# Substitutions in a minibinder against CheW

An arginine on a loop of the target is the most distinctive residue of this site, its long, positively charged side chain meeting the binder's first helix. The target is the purine-binding chemotaxis protein CheW from Bacillaceae, possibly just one domain of it, and the binder has 63 residues. All structures and binding effects described here are computed, and none is measured.

Target sequence: MSTNSRMIIFKIANEEYAIDINQVQSIERMQPVTAMPNTSAALIGVTNIRGKVMPLFDLRIILSALPKENNDDTRIILVEFQGKSMGIVVDEANEVLEISHDNIQKPSFTVESDTFIKGVATLEKRLLILIDIEKLITNENVKGDMEHLQSFINEELPSN

Starting binder: SLYDFFEEYQDKVDNADEDEVEEIFEEFEEELKEKFGLSIEDLKKYGMRVYYNPKKKKIIFIL

This is the structural model for those sequences.
């Protein structure tokens, strides 16, 4: 008996990616950002979404190392991990698909440098790169930025 | 507007206990129909989606 996962499909440049919908709180349009200097290039700053201040990371930089301009298609994927919320900026995020686990392939050999890639799904001639948000968040540079921002949020901004 | 309507319900869900979520989703469906004449499926035309997971007691709004 096959099982299906409901995935949010997002784009960065011309590549399609997928994240399990159960890891997502919502998909939001871009919000005003308060920049923070002296962080990694991927950390855009903090944003306020419905009264909650959270860090905002640009996944476009994390995956491609290229600066990207925002436009009307730009979206924030809100995720929660271990009780902490964060926003992840992508170029588009407006499709949801049911993906059978039978269509998900892991590489024949696992490359340790690709710790946040869960696998690849092929669907009607589309190639979707499955992202493990938990492993992406625990990357050393991202983790350090999150800890720094959490201290700032707890001490400098009102908590809810 | 439809965006403001979504945001209102996102606030309701943010402040809700798990046992209130199903009722909030039913209210969302009713008001969407009454105020906008739309069903959940119609939201795709506006680039929006909403998903209710009754097992996890979660509503996921996609703008």
């Amino acid at each position: 008996m096959s099982t299906n996962s409901r995935m949010i499909i997002f784009k960065i440049a011309n590549e399609e990616y997928a994240i399990d919908i159960n890891q997502v709180q919502s998909i939001e349009r871009m919000q005003p950002v308060t920049a923070m200097p002296n962080t990694s290039a991927a950390l855009i700053g903090v944003t306020n979404i419905r009264g909650k201040v959270m860090p905002l990371f640009d996944l476009r930089i994390i995956l491609s190392a290229l600066p990207k301009e925002n436009n009307d298609d730009t979206r924030i994927i809100l995720v929660e991990f271990q009780g902490k919320s964060m926003g992840i900026v992508v170029d588009e995020a407006n499709e949801v698909l049911e993906i059978s686990h039978d269509n998900i392939q892991k590489p024949s050999f696992t490359v340790e440098s690709d710790t946040f890639i869960k696998g690849v799904a092929t669907l009607e001639k589309r190639l979707l790169i499955l992202i493990d948000i938990e492993k992406l968040i625990t990357n050393e540079n991202v983790k350090g930025d999150m800890e720094h921002l959490q201290s700032f949020i707890n001490e400098e901004l009102p908590s809810n | 507007s439809l965006y403001d309507f979504f945001e209102e319900y996102q606030d309701k869900v943010d402040n809700a206990d798990e046992d209130e979520v199903e009722e909030i989703f039913e209210e969302f469906e009713e008001e969407l129909k009454e105020k906008f004449g739309l069903s959940i499926e119609d939201l795709k035309k506006y680039g929006m989606r909403v998903y209710y997971n009754p097992k996890k007691k979660k509503i996921i709004f996609i703008l």

In the starting model, the binder's Phe61 and Leu63 form backbone hydrogen bonds with target Ile27, pairing the two chains like strands of a sheet. Nearby, the binder's Tyr51, Ile60 and Ile62 cover a patch formed by target Arg6, Ile8, Ile21 and Ile27. On the binder's first helix, Gln10 and Asp14 engage that arginine, target Arg50.

Each design is made from the running best and compared with it. Residues belong to the binder unless marked as the target's.

## Design 1: E7Q, Y51Q and I62V

What happens with glutamines in the first helix and first strand, and valine in the second strand?

Result: The design ranks far worse, with no dependable binding arrangement. Glu7 only grazes target Arg50, but Tyr51 rests on target Arg6 and Ile21, and Ile62 on target Ile8 and Ile27. Losing nonpolar surface may be the cause, though the substitutions cannot be separated here.

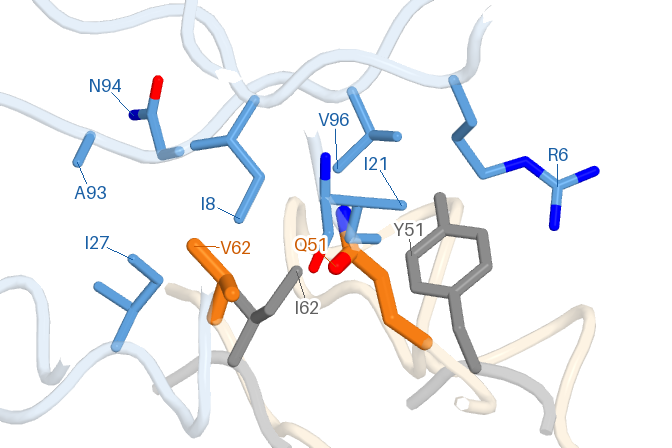
I62V and Y51Q, overlaid on the earlier pose near target Arg6, Ile8, Ile21 and Ile27, with old side chains gray, new ones orange and target residues blue. The close-ups each come from a single predicted structure, whose polar contacts are dashed; a bond that most other predictions lack is treated as absent in the text.

## Design 2: I60V and F61I

How does the binder respond to smaller side chains at neighboring positions in its second strand?

Result: It is predicted to bind much more weakly, and its placement becomes uncertain. Ile60 lies against target Ile21, while Phe61 pairs with target Ile27 through the backbone. Isoleucine could form the same backbone bond, so any harm from F61I is presumably indirect.

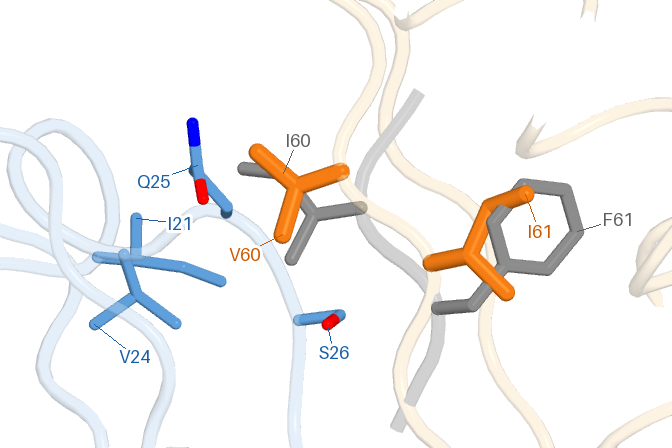
I60V and F61I near target Ile21, Val24, Gln25 and Ser26.

## Design 3: Y51I

What does isoleucine do in place of the first strand's tyrosine?

Result: The substitution is predicted to be harmless but brings no gain, so it is not kept. Ile51 retains the contact with target Ile21 and trades target Arg6 for Val96. Nonpolar bulk seems sufficient here, without a ring or hydroxyl.

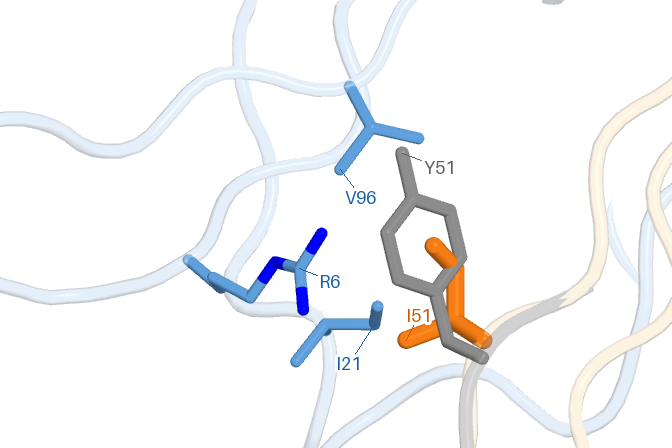
Y51I with target Arg6, Ile21 and Val96.

## Design 4: M48F and I62V

How does an aromatic loop residue fare alongside valine in the second strand?

Result: The pair is predicted to be very harmful, leaving no reliable model of the complex. Met48 only brushes target Arg29, whereas Ile62 sits against target Ile8 and Ile27. I62V also appears in design 1, which makes it a suspect without proving its role.

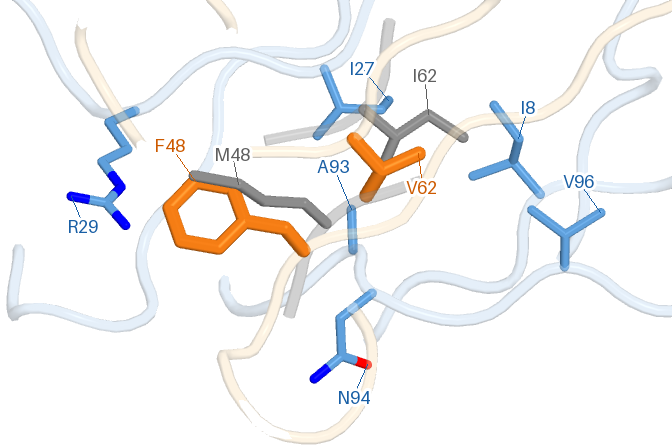
I62V and M48F near target Ile8, Ile27, Arg29 and Val96.

## Design 5: Y3K, K58Q and F61A

What follows from replacing two aromatic residues and a second-strand lysine?

Result: The design ranks far worse, and how it would dock is unclear. Tyr3 leans on target Arg29, which could repel a lysine. Lys58 has little contact with target Asn22 and Val24, and alanine at position 61 may support the paired strand poorly. No single cause is isolated.

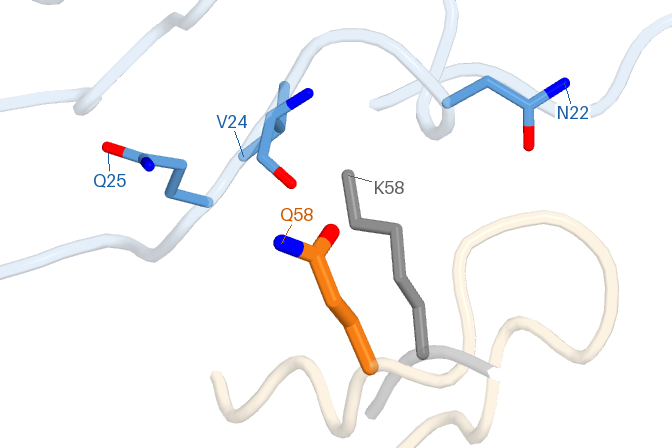
K58Q beside target Asn22, Val24 and Gln25.

## Design 6: Y51D, I60M and L63I

What is the effect of aspartate in the first strand, methionine in the second and isoleucine at the chain's end?

Result: Predicted binding is much weaker, with no trustworthy placement. Aspartate brings charge where Tyr51 covers target Ile21, a plausible penalty. The other substitutions alter Ile60, also against target Ile21, and Leu63, whose backbone bonds to target Ile27 and Arg75, so they may contribute.

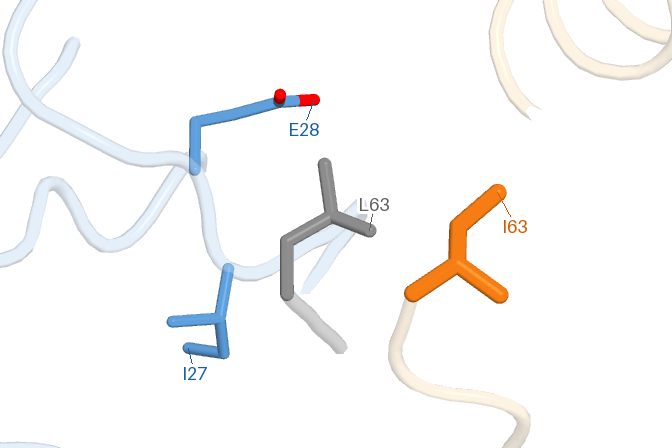
L63I, overlaid on the earlier pose, beside target Ile27 and Glu28.

## Design 7: N53D

What happens when a first-strand amide becomes an acid of similar shape?

Result: The design ranks worse, and its binding geometry is uncertain. Asn53 hydrogen-bonds to target Asn22. Aspartate can accept hydrogen bonds but cannot donate them through its side chain, so either the lost donor or the new charge could explain the setback.

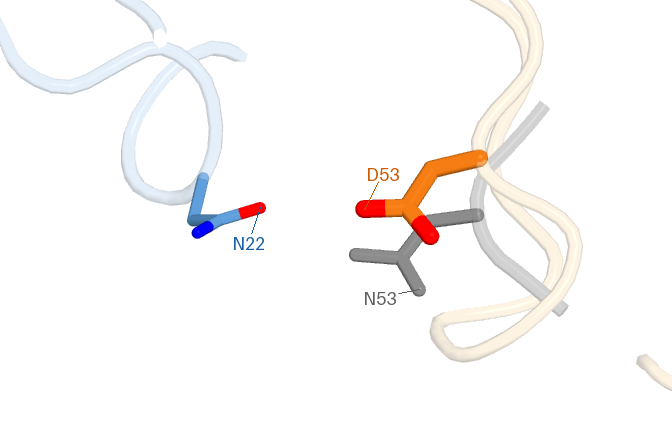
N53D beside target Asn22.

## Design 8: K56R and K58V

How do arginine and valine compare with lysines in the loop and second strand?

Result: Together they are predicted to be very harmful, and no convincing complex emerges. Lys56 rests against target Asn22, and Lys58 lightly touches target Asn22 and Val24. Arginine preserves charge and reach while valine loses both, making K58V the likelier culprit.

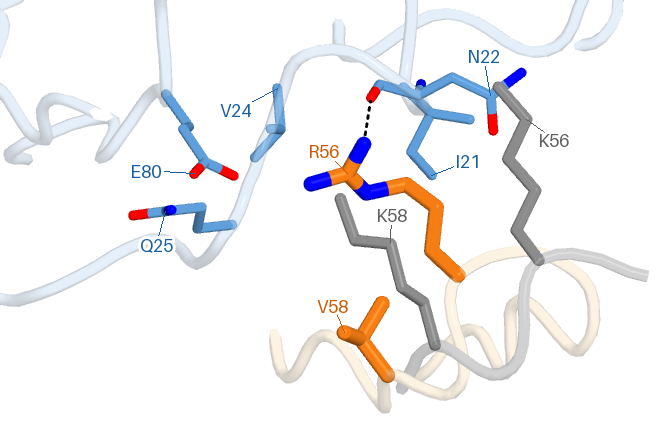
K56R and K58V near target Ile21, Asn22, Val24 and Gln25.

## Design 9: I60H and L63F

What do rings do in place of two aliphatic side chains near the chain's end?

Result: The binder is predicted to bind much more weakly and has no well-defined position. Polar histidine may suit target Ile21 less well than Ile60 does. Phenylalanine might also disturb the backbone bonds from Leu63 to target Ile27 and Arg75.

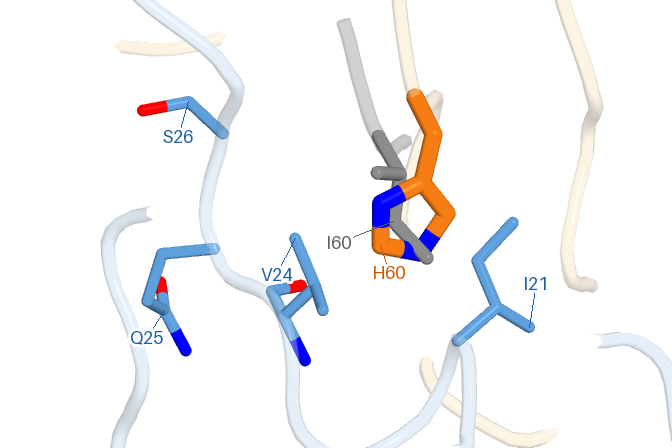
I60H near target Ile21, Val24, Gln25 and Ser26.

## Design 10: M48Y, I59L and F61I

How does a loop tyrosine combine with two hydrophobic exchanges in the second strand?

Result: The combination ranks far worse, without a dependable arrangement to inspect. Met48 and Ile59 make only glancing contact with target Arg29 and Gln25, respectively. F61I, at the pairing with target Ile27, recurs from design 2 but is not tested alone. The starting binder remains the running best.

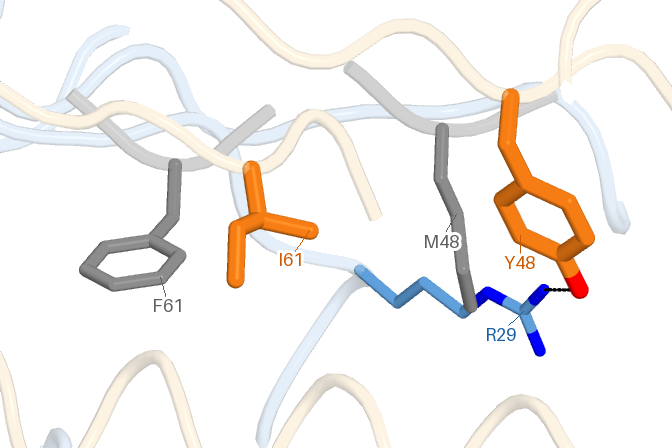
F61I and M48Y with target Arg29.

## Design 11: Q10G, F28L and I60V

What comes of shrinking a side chain in each of the first two helices and in the second strand?

Result: The design is predicted to bind more tightly and becomes the running best. Gly10 gives up the hydrogen bonds of Gln10 to target Glu28 and Arg50, while Glu7 now lies against that arginine and forms a salt bridge with it. Removing the glutamine may make room for this.

Val60 still meets target Ile21, Leu28 has no lasting target contact, and a backbone bond of Leu63 shifts from target Arg75 to Arg29. Credit cannot be divided, but valine is tolerated here, which points toward F61I in design 2.

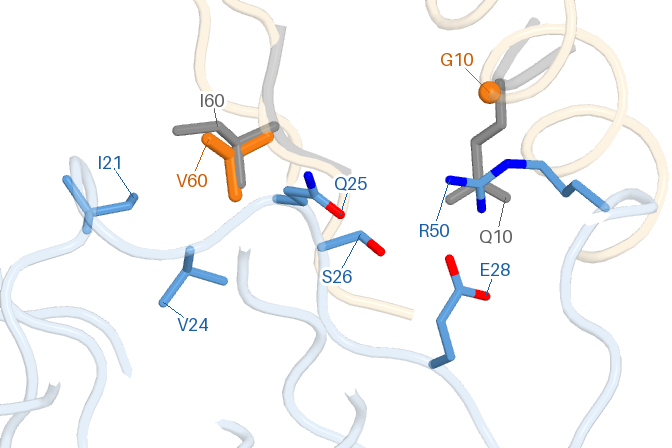
I60V and Q10G with target Ile21, Val24, Glu28 and Arg50.

## Design 12: D11K, K56R and K58R

What is the effect of lysine in the first helix and arginines in the loop and second strand?

Result: The design ranks better, and all three substitutions carry forward. Lys11 lies against target Arg50, which Asp11 hardly reaches, perhaps using its long hydrocarbon stem. Arg56 adds a hydrogen bond to target Asn22. Lys58 bonds to the backbone of target Asn22 and Val24 in the previous model, and Arg58 keeps the Val24 bond. The tolerance of K56R strengthens the suspicion about K58V in design 8.

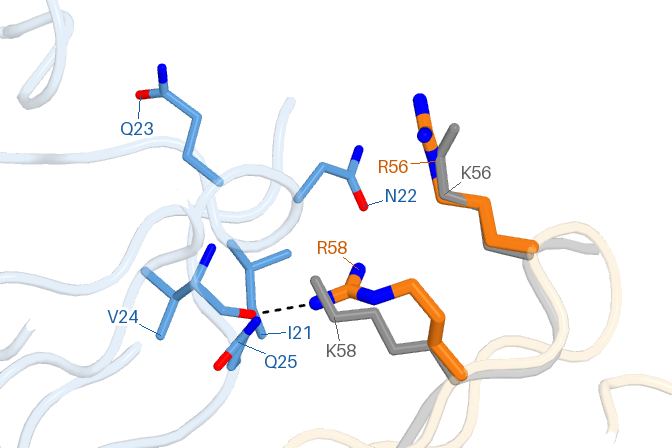
K58R and K56R near target Asn22, Gln23, Val24 and Gln25.

## Design 13: I62V

What does this second-strand substitution do on its own?

Result: It is predicted to be very harmful, and the binder's placement becomes unreliable. Valine is just one carbon smaller, yet that carbon seems necessary to fill the space against target Ile8 and Ile27. This substitution could be enough to explain designs 1 and 4.

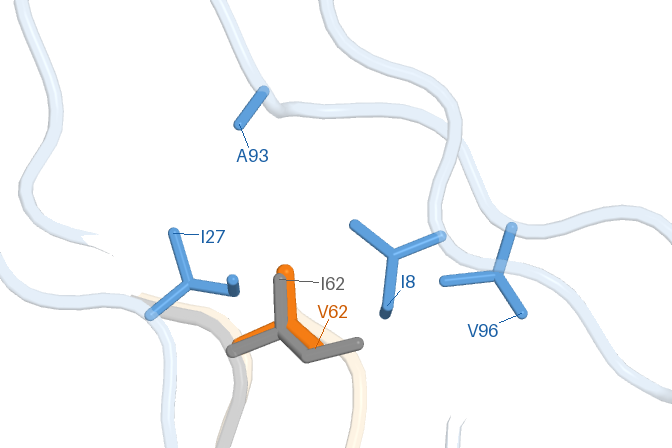
I62V with target Ile8, Ile27, Ala93 and Val96.

## Design 14: K11E and R56Q

How does the binder fare with glutamate in the first helix and glutamine in the loop?

Result: It ranks about the same, so the running best stands. Glu11 scarcely reaches target Arg50 despite its opposite charge. Gln56 loses the close packing of arginine against target Asn22 but keeps a hydrogen bond. Neither positive charge looks essential, although opposing effects could cancel.

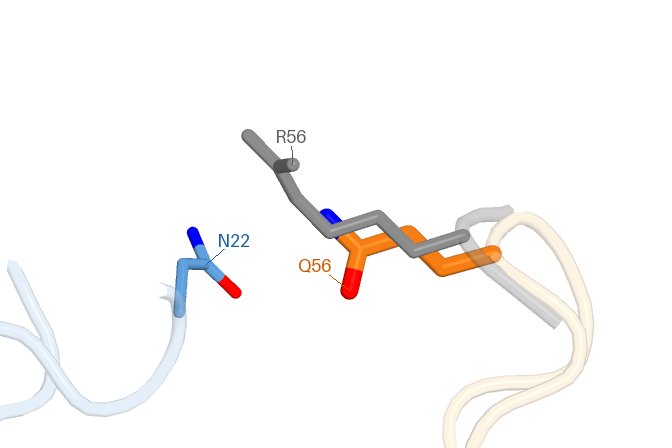
R56Q beside target Asn22.

## Design 15: Y3E, G10R and V60S

What follows from two new charges in the first helix and serine in the second strand?

Result: The design ranks far worse, with no credible docking arrangement. In the running best, Tyr3 rests on target Arg29 and hydrogen-bonds to target Glu28 and Gln31. Glutamate removes that ring, Arg10 could crowd or repel target Arg50, and Ser60 offers little nonpolar surface to target Ile21. Any of these could matter.

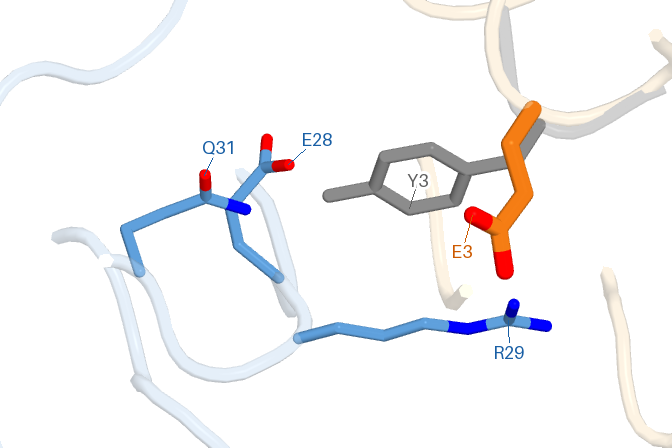
Y3E, overlaid on the earlier pose, near target Glu28, Arg29 and Gln31.

## Design 16: E7Q and R49Q

What do glutamines do in place of charged residues in the first helix and first strand?

Result: The pair is predicted to be helpful and joins the running best. Glu7 has a salt bridge with target Arg50 but sits near the like charge of target Glu28. Gln7 gives up the bridge, stays against the arginine and hydrogen-bonds to target Glu28, which loses its bond to Tyr3.

Gln49 bonds to the backbone of target Asn94, which Arg49 only skims. Relieved repulsion, this new bond or both may explain the gain.

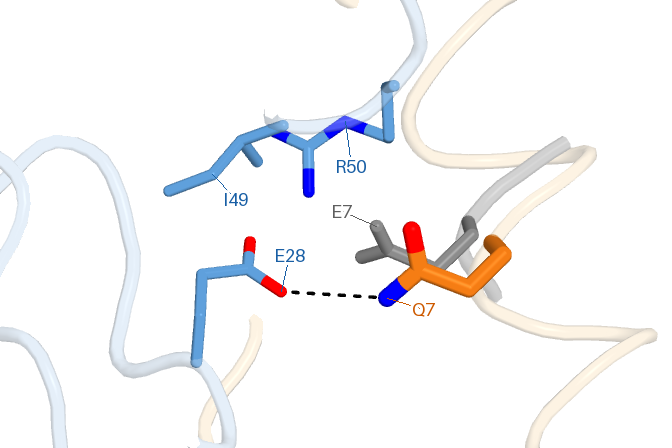
E7Q with target Glu28, Ile49 and Arg50.

## Design 17: Y9W

What does a larger ring do in the first helix?

Result: Predicted binding is essentially unchanged, and Tyr9 stays. Neither tyrosine nor tryptophan keeps a steady contact with the target, which fits the lack of effect.

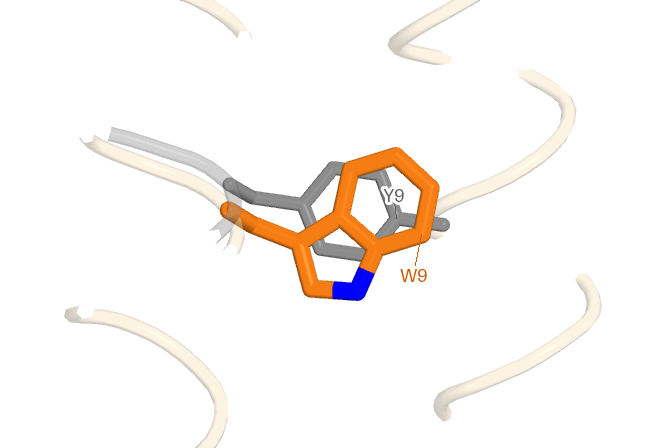
Y9W, with no target residue close enough to draw.

## Design 18: F6L

How does leucine compare with phenylalanine in the first helix?

Result: The design is predicted to bind more tightly and becomes the running best. Neither side chain consistently touches the target, but neighboring Gln7 gains a hydrogen bond to target Arg50. A small adjustment of the helix might be responsible, though the contacts do not establish this.

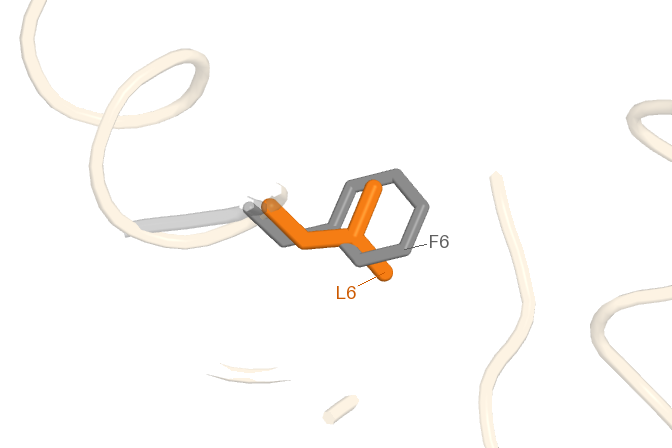
F6L, with no target residue close enough to draw.

## What this target wants from a binder

Design 18 is the best overall, ranking far better than the start with a confidently predicted interface. It carries F6L, E7Q, Q10G, D11K, F28L, R49Q, K56R, K58R and I60V.

Final binder: SLYDFLQEYGKKVDNADEDEVEEIFEELEEELKEKFGLSIEDLKKYGMQVYYNPKRKRIVFIL

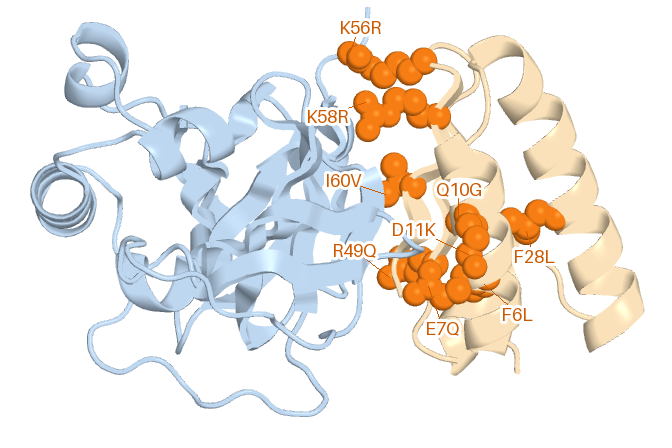
The whole final complex, with the target pale blue, the binder pale orange and side chains that differ from the start as orange spheres.

The predictions favor a strand that pairs with target Ile27 through the backbones of Phe61 and Leu63, flanked by well-fitted nonpolar side chains. The clearest preference is for Ile62 against target Ile8 and Ile27. Over target Ile21 there is more latitude, with tyrosine or isoleucine at position 51 and isoleucine or valine at position 60.

Around that core, the models favor hydrogen-bonding side chains. Neutral Gln7 serves the oppositely charged target Glu28 and Arg50 together, with a small residue at position 10 and Asp14 supplying a salt bridge to the arginine. Gln49 reaches the backbone of target Asn94, Arg58 reaches that of target Asn22 and Val24, and arginine or glutamine at position 56 meets target Asn22. Tyr3 provides a ring against target Arg29, and Leu6 appears to help indirectly.

The predictions argue most directly against valine at position 62 and aspartate at position 53. They also suggest avoiding polar residues over target Ile21, valine at position 58 and replacements for Tyr3, Phe61 or Leu63, although that evidence comes only from combined substitutions.